# Side-chain replacements in a nanobody against a Chryseobacterium GTP-binding protein

The target is a GTP-binding protein from the Chryseobacterium group, or possibly one domain of it.

Target sequence: MNIEQLKKQLDEKQLRHKELFDFLYFKQLPQDEYDKFNKENIHLFEEYRKLSEEIRALKLELMTPEEKLEYYRQKELAKEKYKNS

Starting nanobody, numbered sequentially: QVQLQESGGGLVQAGGSLRLSCTTSGRTDSIWLLSWFRQAPGEEREFVGAISVSAGITYYADSVKGRFTISRDNAKNTFYLQMNSLKTEDTAVYYCAARVSIPGGSSADQFTYWGQGTQVTVSS

The predicted pose of the binder on its target:
């Protein structure tokens, strides 16, 4: 495994993630203009969504075995808490 | 398909803290972005901050950076806005909004759902 290549990929994706967010979400639009903006920029919204999933996957891959264990333990505890509510 | 309800608003003195909650229900697994906005009387809605659900990345408006923090519980149905070092300028109705992708549709079938809002009043 090449951990430095994974870190570079993560950094690159995080930079693109911020770039897309700034374009897509810091433009404050009236509600009635939002549908047009979404249609005009649909490929960027989809890129942003997919990029979010890729960043999560890279963060998980970069975790130590101990960190992964704690991550999945917290997920299981949250599922049990929600199930009992 | 997604319902949002804000809570935790109220009256607080300047310098104080307050935590808002956004409780989500319905198709909550389709939420991929959760945002907070605020609106003071006579002004446009102003972006406060957001969390990209899958990435866990947060973004904040410059006016609140360092004072406000967005988080979610592990059970995916509640998001929080922790507001510290409150100023009178933070007085507003605060809204959460969720961006959702519709299953079975194209990626263009995305919607934003809004909560009803919760009043935050910061007194000097």

Every structure and binding outcome here is a computed prediction, and none has been measured.

## Design 1: Y59F

Applied to the starting nanobody, Y59F is predicted to be detrimental to binding. In the binder's CDR2, Y59 lies against target H17, K18 and F21, and hydrogen-bonds to H17 and the K18 backbone. Phenylalanine keeps the ring but lacks the hydroxyl, and the variant cannot be placed reliably on the target. This suggests that the hydroxyl helps anchor the loop. The starting sequence remains the incumbent, the best design so far.

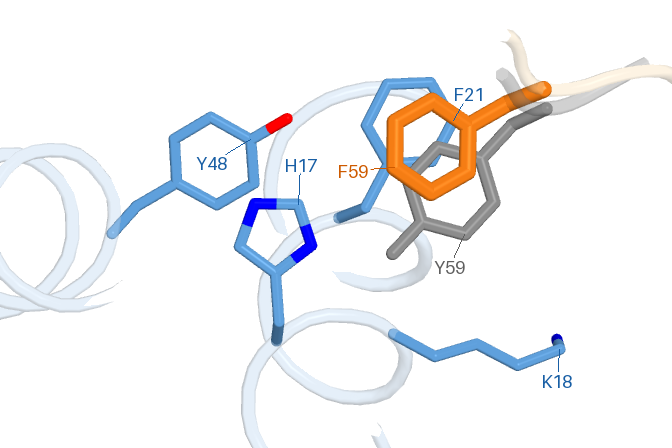
Y59F, with the old side chain in gray, the new one in orange, and target H17, K18, F21 and Y48 in blue. Throughout, dashed lines are the polar contacts of just the one model drawn; the text goes by what most predictions agree on, which may be fewer bonds.

## Design 2: G56D + S101Y

For G56D + S101Y, the predicted binding verdict is strongly favorable. In CDR2, G56 has no consistent partner, whereas D56 makes a backbone hydrogen bond to target K59. In CDR3, S101 only grazes target R49, while the larger Y101 rests against it. Binder S107 also gains contact with target R49, and binder A108 with target N38, although binder S54 and R99 lose some packing.

An acid near lysine and a ring against arginine are both plausible gains, but their contributions cannot be separated. Both replacements pass into the new incumbent.

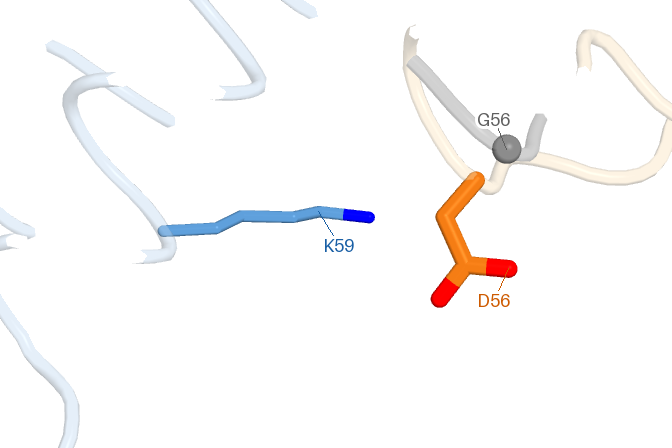
G56D beside target K59.

## Design 3: A108G

When A108G enters the incumbent, predicted binding declines. A108 in CDR3 nestles among target N38, I42 and F45, with a backbone hydrogen bond to N38. Glycine loses that bond and only skims target I42 and R49, while neighboring binder S107 lets go of target F45 and R49. Removing the methyl group probably costs packing and loosens the loop, so A108 stays.

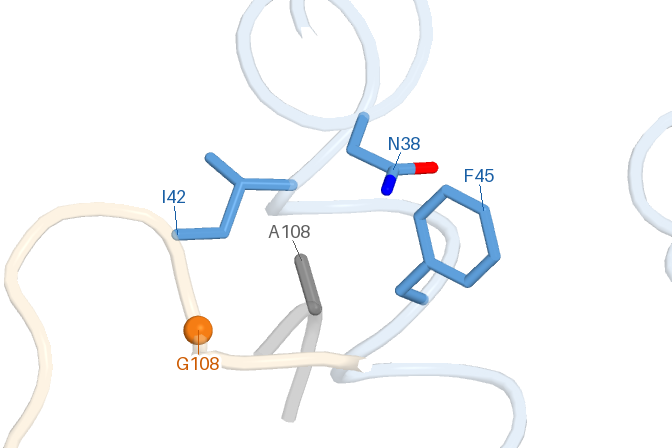
A108G with target N38, I42 and F45.

## Design 4: I57V + F111K

All told, the I57V + F111K variant is expected to bind about as well as the incumbent. I57 in CDR2 sits against target Q14, H17 and I55, which the shorter valine scarcely reaches. Position 111 in CDR3 has no lasting target contact as either phenylalanine or lysine. The lighter packing seems tolerated, but neither replacement is kept.

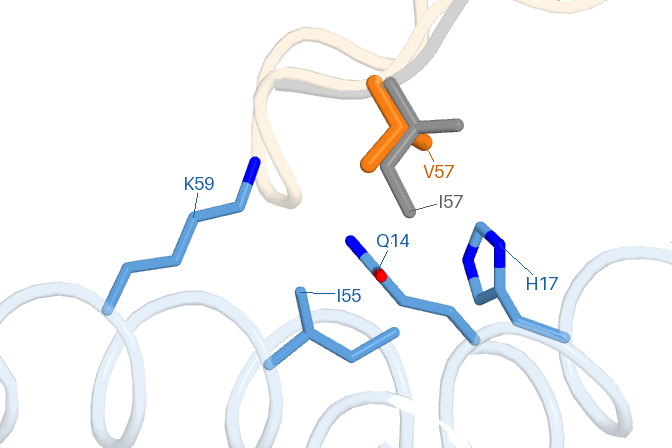
I57V with target Q14, H17, I55 and K59.

## Design 5: Y59L

In this binder, Y59L is predicted to be highly detrimental. Leucine has neither the flat ring that tyrosine lays against target H17, K18 and F21 nor its hydrogen-bonding hydroxyl, and no dependable bound arrangement emerges. Since phenylalanine costs less, the ring probably has value of its own. The incumbent keeps Y59.

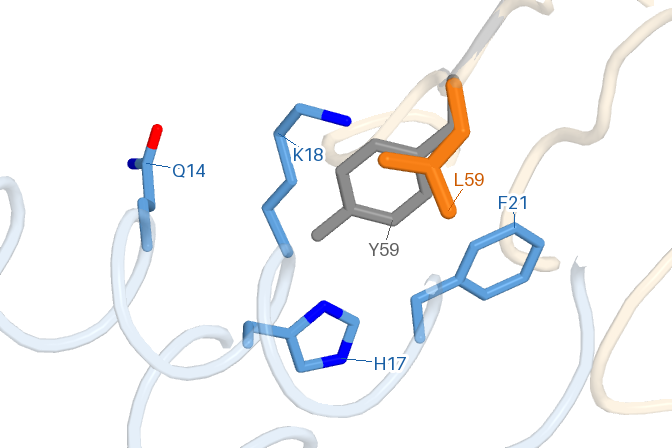
Y59L, overlaid on the incumbent's pose, with target Q14, H17, K18 and F21.

## Design 6: Y59I

For Y59I, the computed verdict is strongly unfavorable. Isoleucine branches close to the backbone and cannot supply tyrosine's hydrogen bonds to target H17 and K18. The modelled complex is too uncertain for new contacts to be read, but hydrophobic bulk alone appears insufficient at this CDR2 position. Y59 again stays.

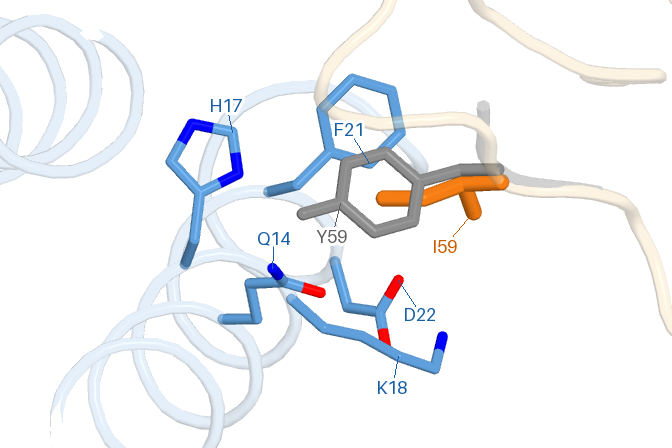
Y59I, overlaid on the incumbent's pose, with target Q14, H17, K18, F21 and D22.

## Design 7: T28W + D56E

When T28W + D56E is introduced, modelled binding weakens. In CDR1, tryptophan turns threonine's glancing contact with target Y82 into real packing. In CDR2, E56 preserves the backbone hydrogen bond to target K59 and adds a hydrogen bond to target Y71. These gains do not explain the decline, and neither replacement can be blamed alone. Both are dropped.

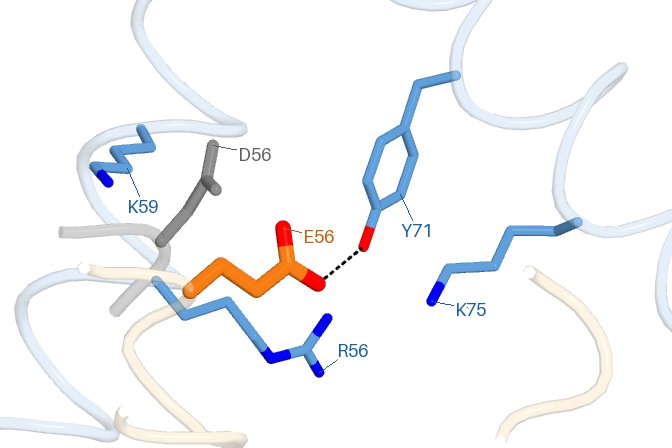
D56E with target R56, K59, Y71 and K75.

## Design 8: L33Y

Overall, the L33Y variant is predicted to bind far more weakly. L33 in CDR1 fits against the rings of target F21 and Y25, and with tyrosine there the nanobody finds no convincing placement. A longer, more rigid side chain with a polar tip may crowd a patch that leucine already fills. L33 is retained.

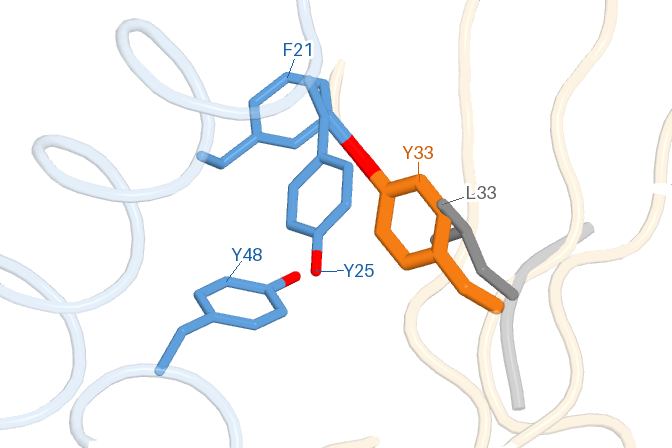
L33Y with target F21, Y25 and Y48.

## Design 9: Y101W

Applied to the incumbent, Y101W is predicted to be roughly neutral. Tryptophan maintains this CDR3 position's contact with target R49 and also reaches target F45. Some contacts appear elsewhere, but binder S107, A108 and Q110 each give up packing, so gains and losses may cancel. Either ring seems acceptable, and Y101 stays.

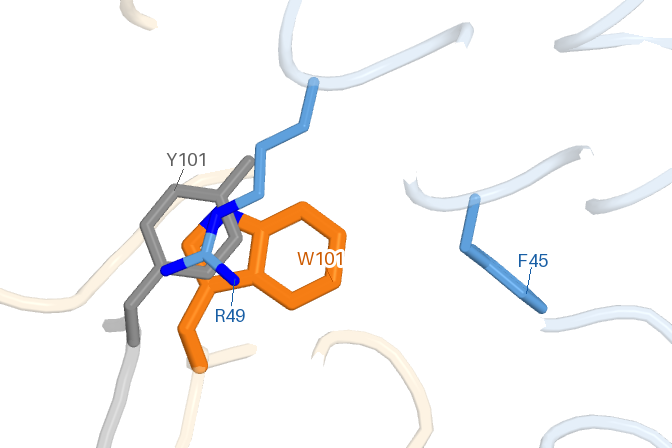
Y101W with target F45 and R49.

## Design 10: A55T

For A55T, the predicted effect on binding is very unfavorable. A55 in CDR2 tucks against target S52 and I55 and makes a backbone hydrogen bond to target K59. Threonine keeps only the S52 contact. Along the loop, binder D56 loses its bond to target K59, and binder I57 and Y59 lose packing against target H17. The branched side chain probably needs more room than is available and displaces the loop. A55 is kept.

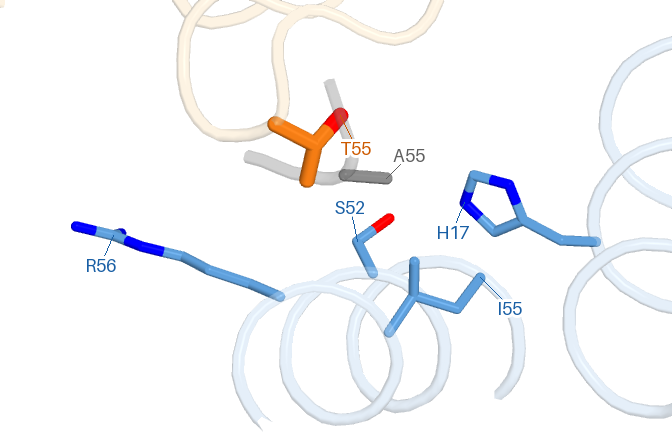
A55T with target H17, S52, I55 and R56.

## Design 11: I57L

When I57L is made in the incumbent, predicted binding holds about steady. Leucine meets target Q14, H17 and I55 just as isoleucine does. Together with the valine variant, this suggests that this CDR2 position accepts several aliphatic shapes. The incumbent is unchanged.

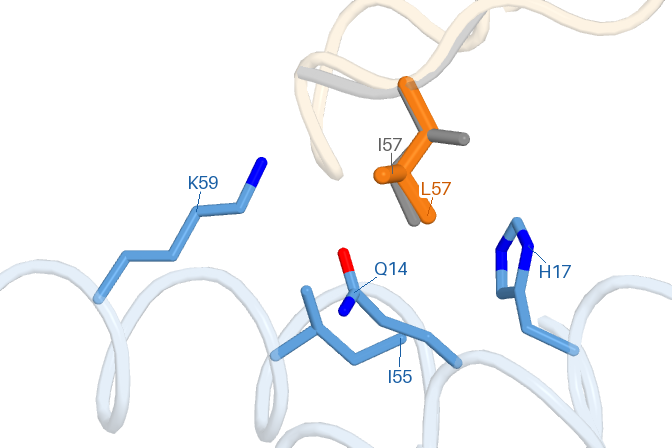
I57L with target Q14, H17, I55 and K59.

## Design 12: T28V

On balance, the T28V variant is expected to bind much like the incumbent. Valine swaps threonine's hydroxyl for a methyl group, and both residues merely brush target Y82. So marginal a CDR1 contact probably gives the change little influence. T28 stays.

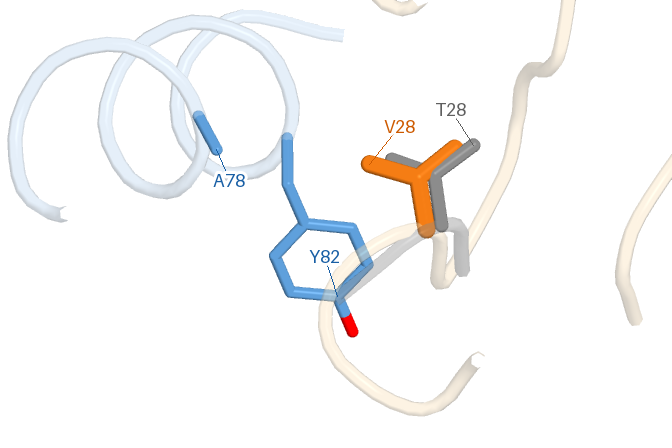
T28V with target A78 and Y82.

## Design 13: S52D

In this binder, S52D is predicted to be beneficial. The binder's S52, in CDR2, makes only faint contact with target H17, Y48 and S52. Aspartate hydrogen-bonds to each of them and also presses against H17. Its carboxylate reaches farther than serine's hydroxyl and appears well matched to this cluster of hydrogen-bond donors. Despite some lost packing at binder A108 and Q110, this design becomes the incumbent.

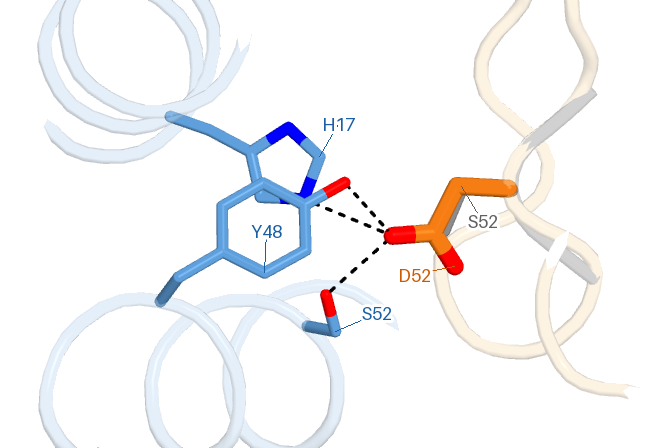
Binder S52D with target H17, Y48 and S52.

## Design 14: Y59N + S107F

For Y59N + S107F, the computed binding verdict is unfavorable. In CDR2, N59 still touches target F21 but loses tyrosine's packing and hydrogen bonds at target H17 and K18. In CDR3, F107 keeps serine's contacts with target F45 and R49 but not E46. Earlier designs make the loss of Y59 a likely cause, though the effect of S107F is not isolated. Neither is carried forward.

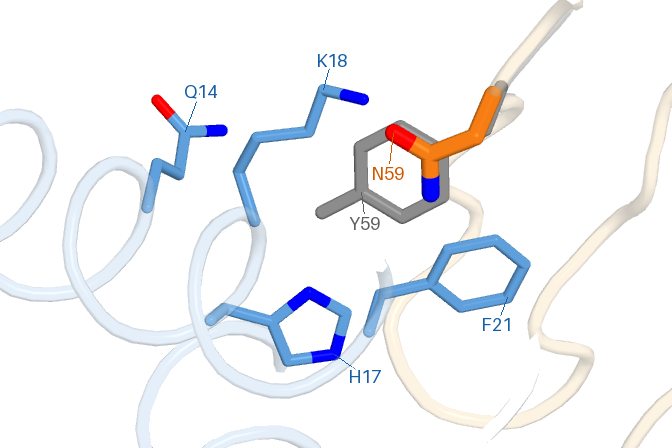
Y59N with target Q14, H17, K18 and F21.

## Design 15: S54I

When S54I is added to the incumbent, predicted binding improves. S54 in CDR2 hardly reaches target S52, E53 and R56, whereas isoleucine settles against all of them. Glutamate and arginine carry hydrocarbon stems beneath their charged tips, which may be why a nonpolar residue suits this polar stretch of helix. S54I joins the incumbent.

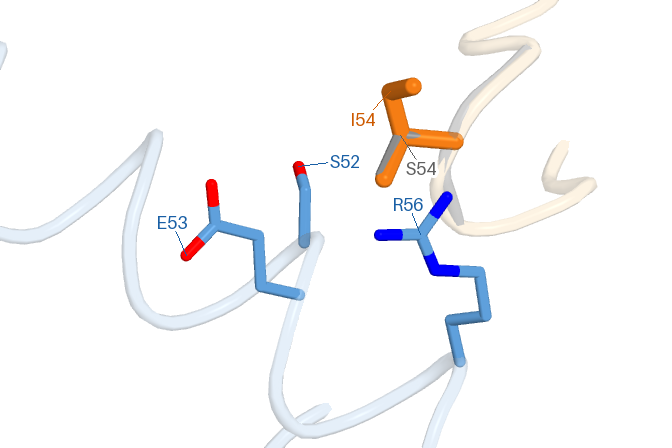
S54I with target S52, E53 and R56.

## Design 16: A108S + Q110N

All told, the A108S + Q110N variant is predicted to bind more weakly. In CDR3, S108 still touches target N38 but loses alanine's backbone hydrogen bond to it, along with the packing against target F45. Binder Q110 leans on target Y25 and hydrogen-bonds to it, while the shorter N110 only grazes target N38 and F45. Added polarity at 108, reduced reach at 110, or both could be responsible. Neither replacement is kept.

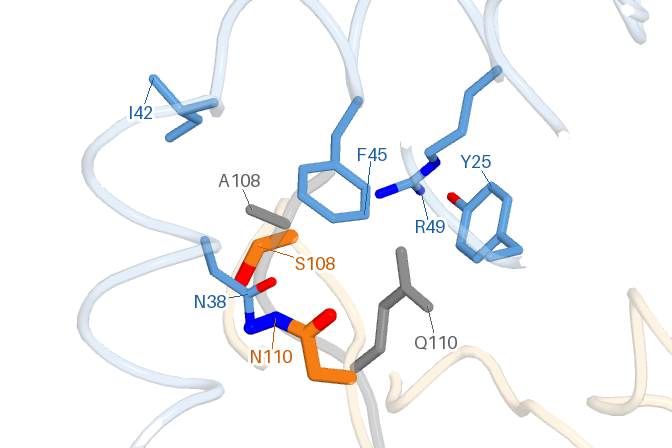
A108S + Q110N with target Y25, N38, I42, F45 and R49.

## The final design: S52D + S54I + G56D + S101Y

Design 15 is the best overall, and it is predicted to bind far better than the starting nanobody, with a confidently modelled interface.

Final sequence: QVQLQESGGGLVQAGGSLRLSCTTSGRTDSIWLLSWFRQAPGEEREFVGAIDVIADITYYADSVKGRFTISRDNAKNTFYLQMNSLKTEDTAVYYCAARVYIPGGSSADQFTYWGQGTQVTVSS

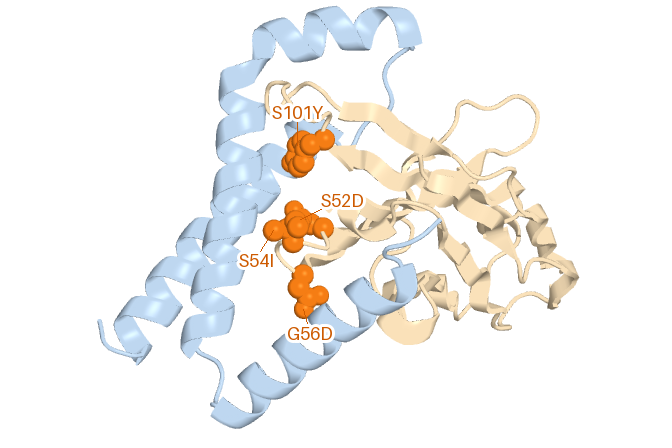
The final complex, with the target in pale blue, the binder in pale orange, and the side chains from S52D, S54I, G56D and S101Y as orange spheres.

## What this target wants from a binder

The predictions favor a closely fitted CDR2. It does best with tyrosine at 59 against target H17, K18 and F21, aspartate at 52 bonding to target H17, Y48 and S52, and isoleucine at 54 along target E53 and R56. Position 55 favors a small alanine, while 57 accepts several aliphatic residues. Aspartate at 56, near target K59, is favored together with tyrosine at 101 in CDR3, against target R49, where tryptophan does about as well.

Elsewhere, the models favor leucine at binder position 33, which joins framework F47 in covering the target's aromatic patch of F21, Y25 and F26. They also favor keeping binder A108 against target N38 and F45, and possibly binder Q110 within reach of target Y25.

The predictions argue against replacing binder Y59, enlarging A55 to threonine or L33 to tyrosine, and trimming A108 to glycine. They also disfavor the pairs A108S + Q110N and T28W + D56E, the latter despite its extra contacts.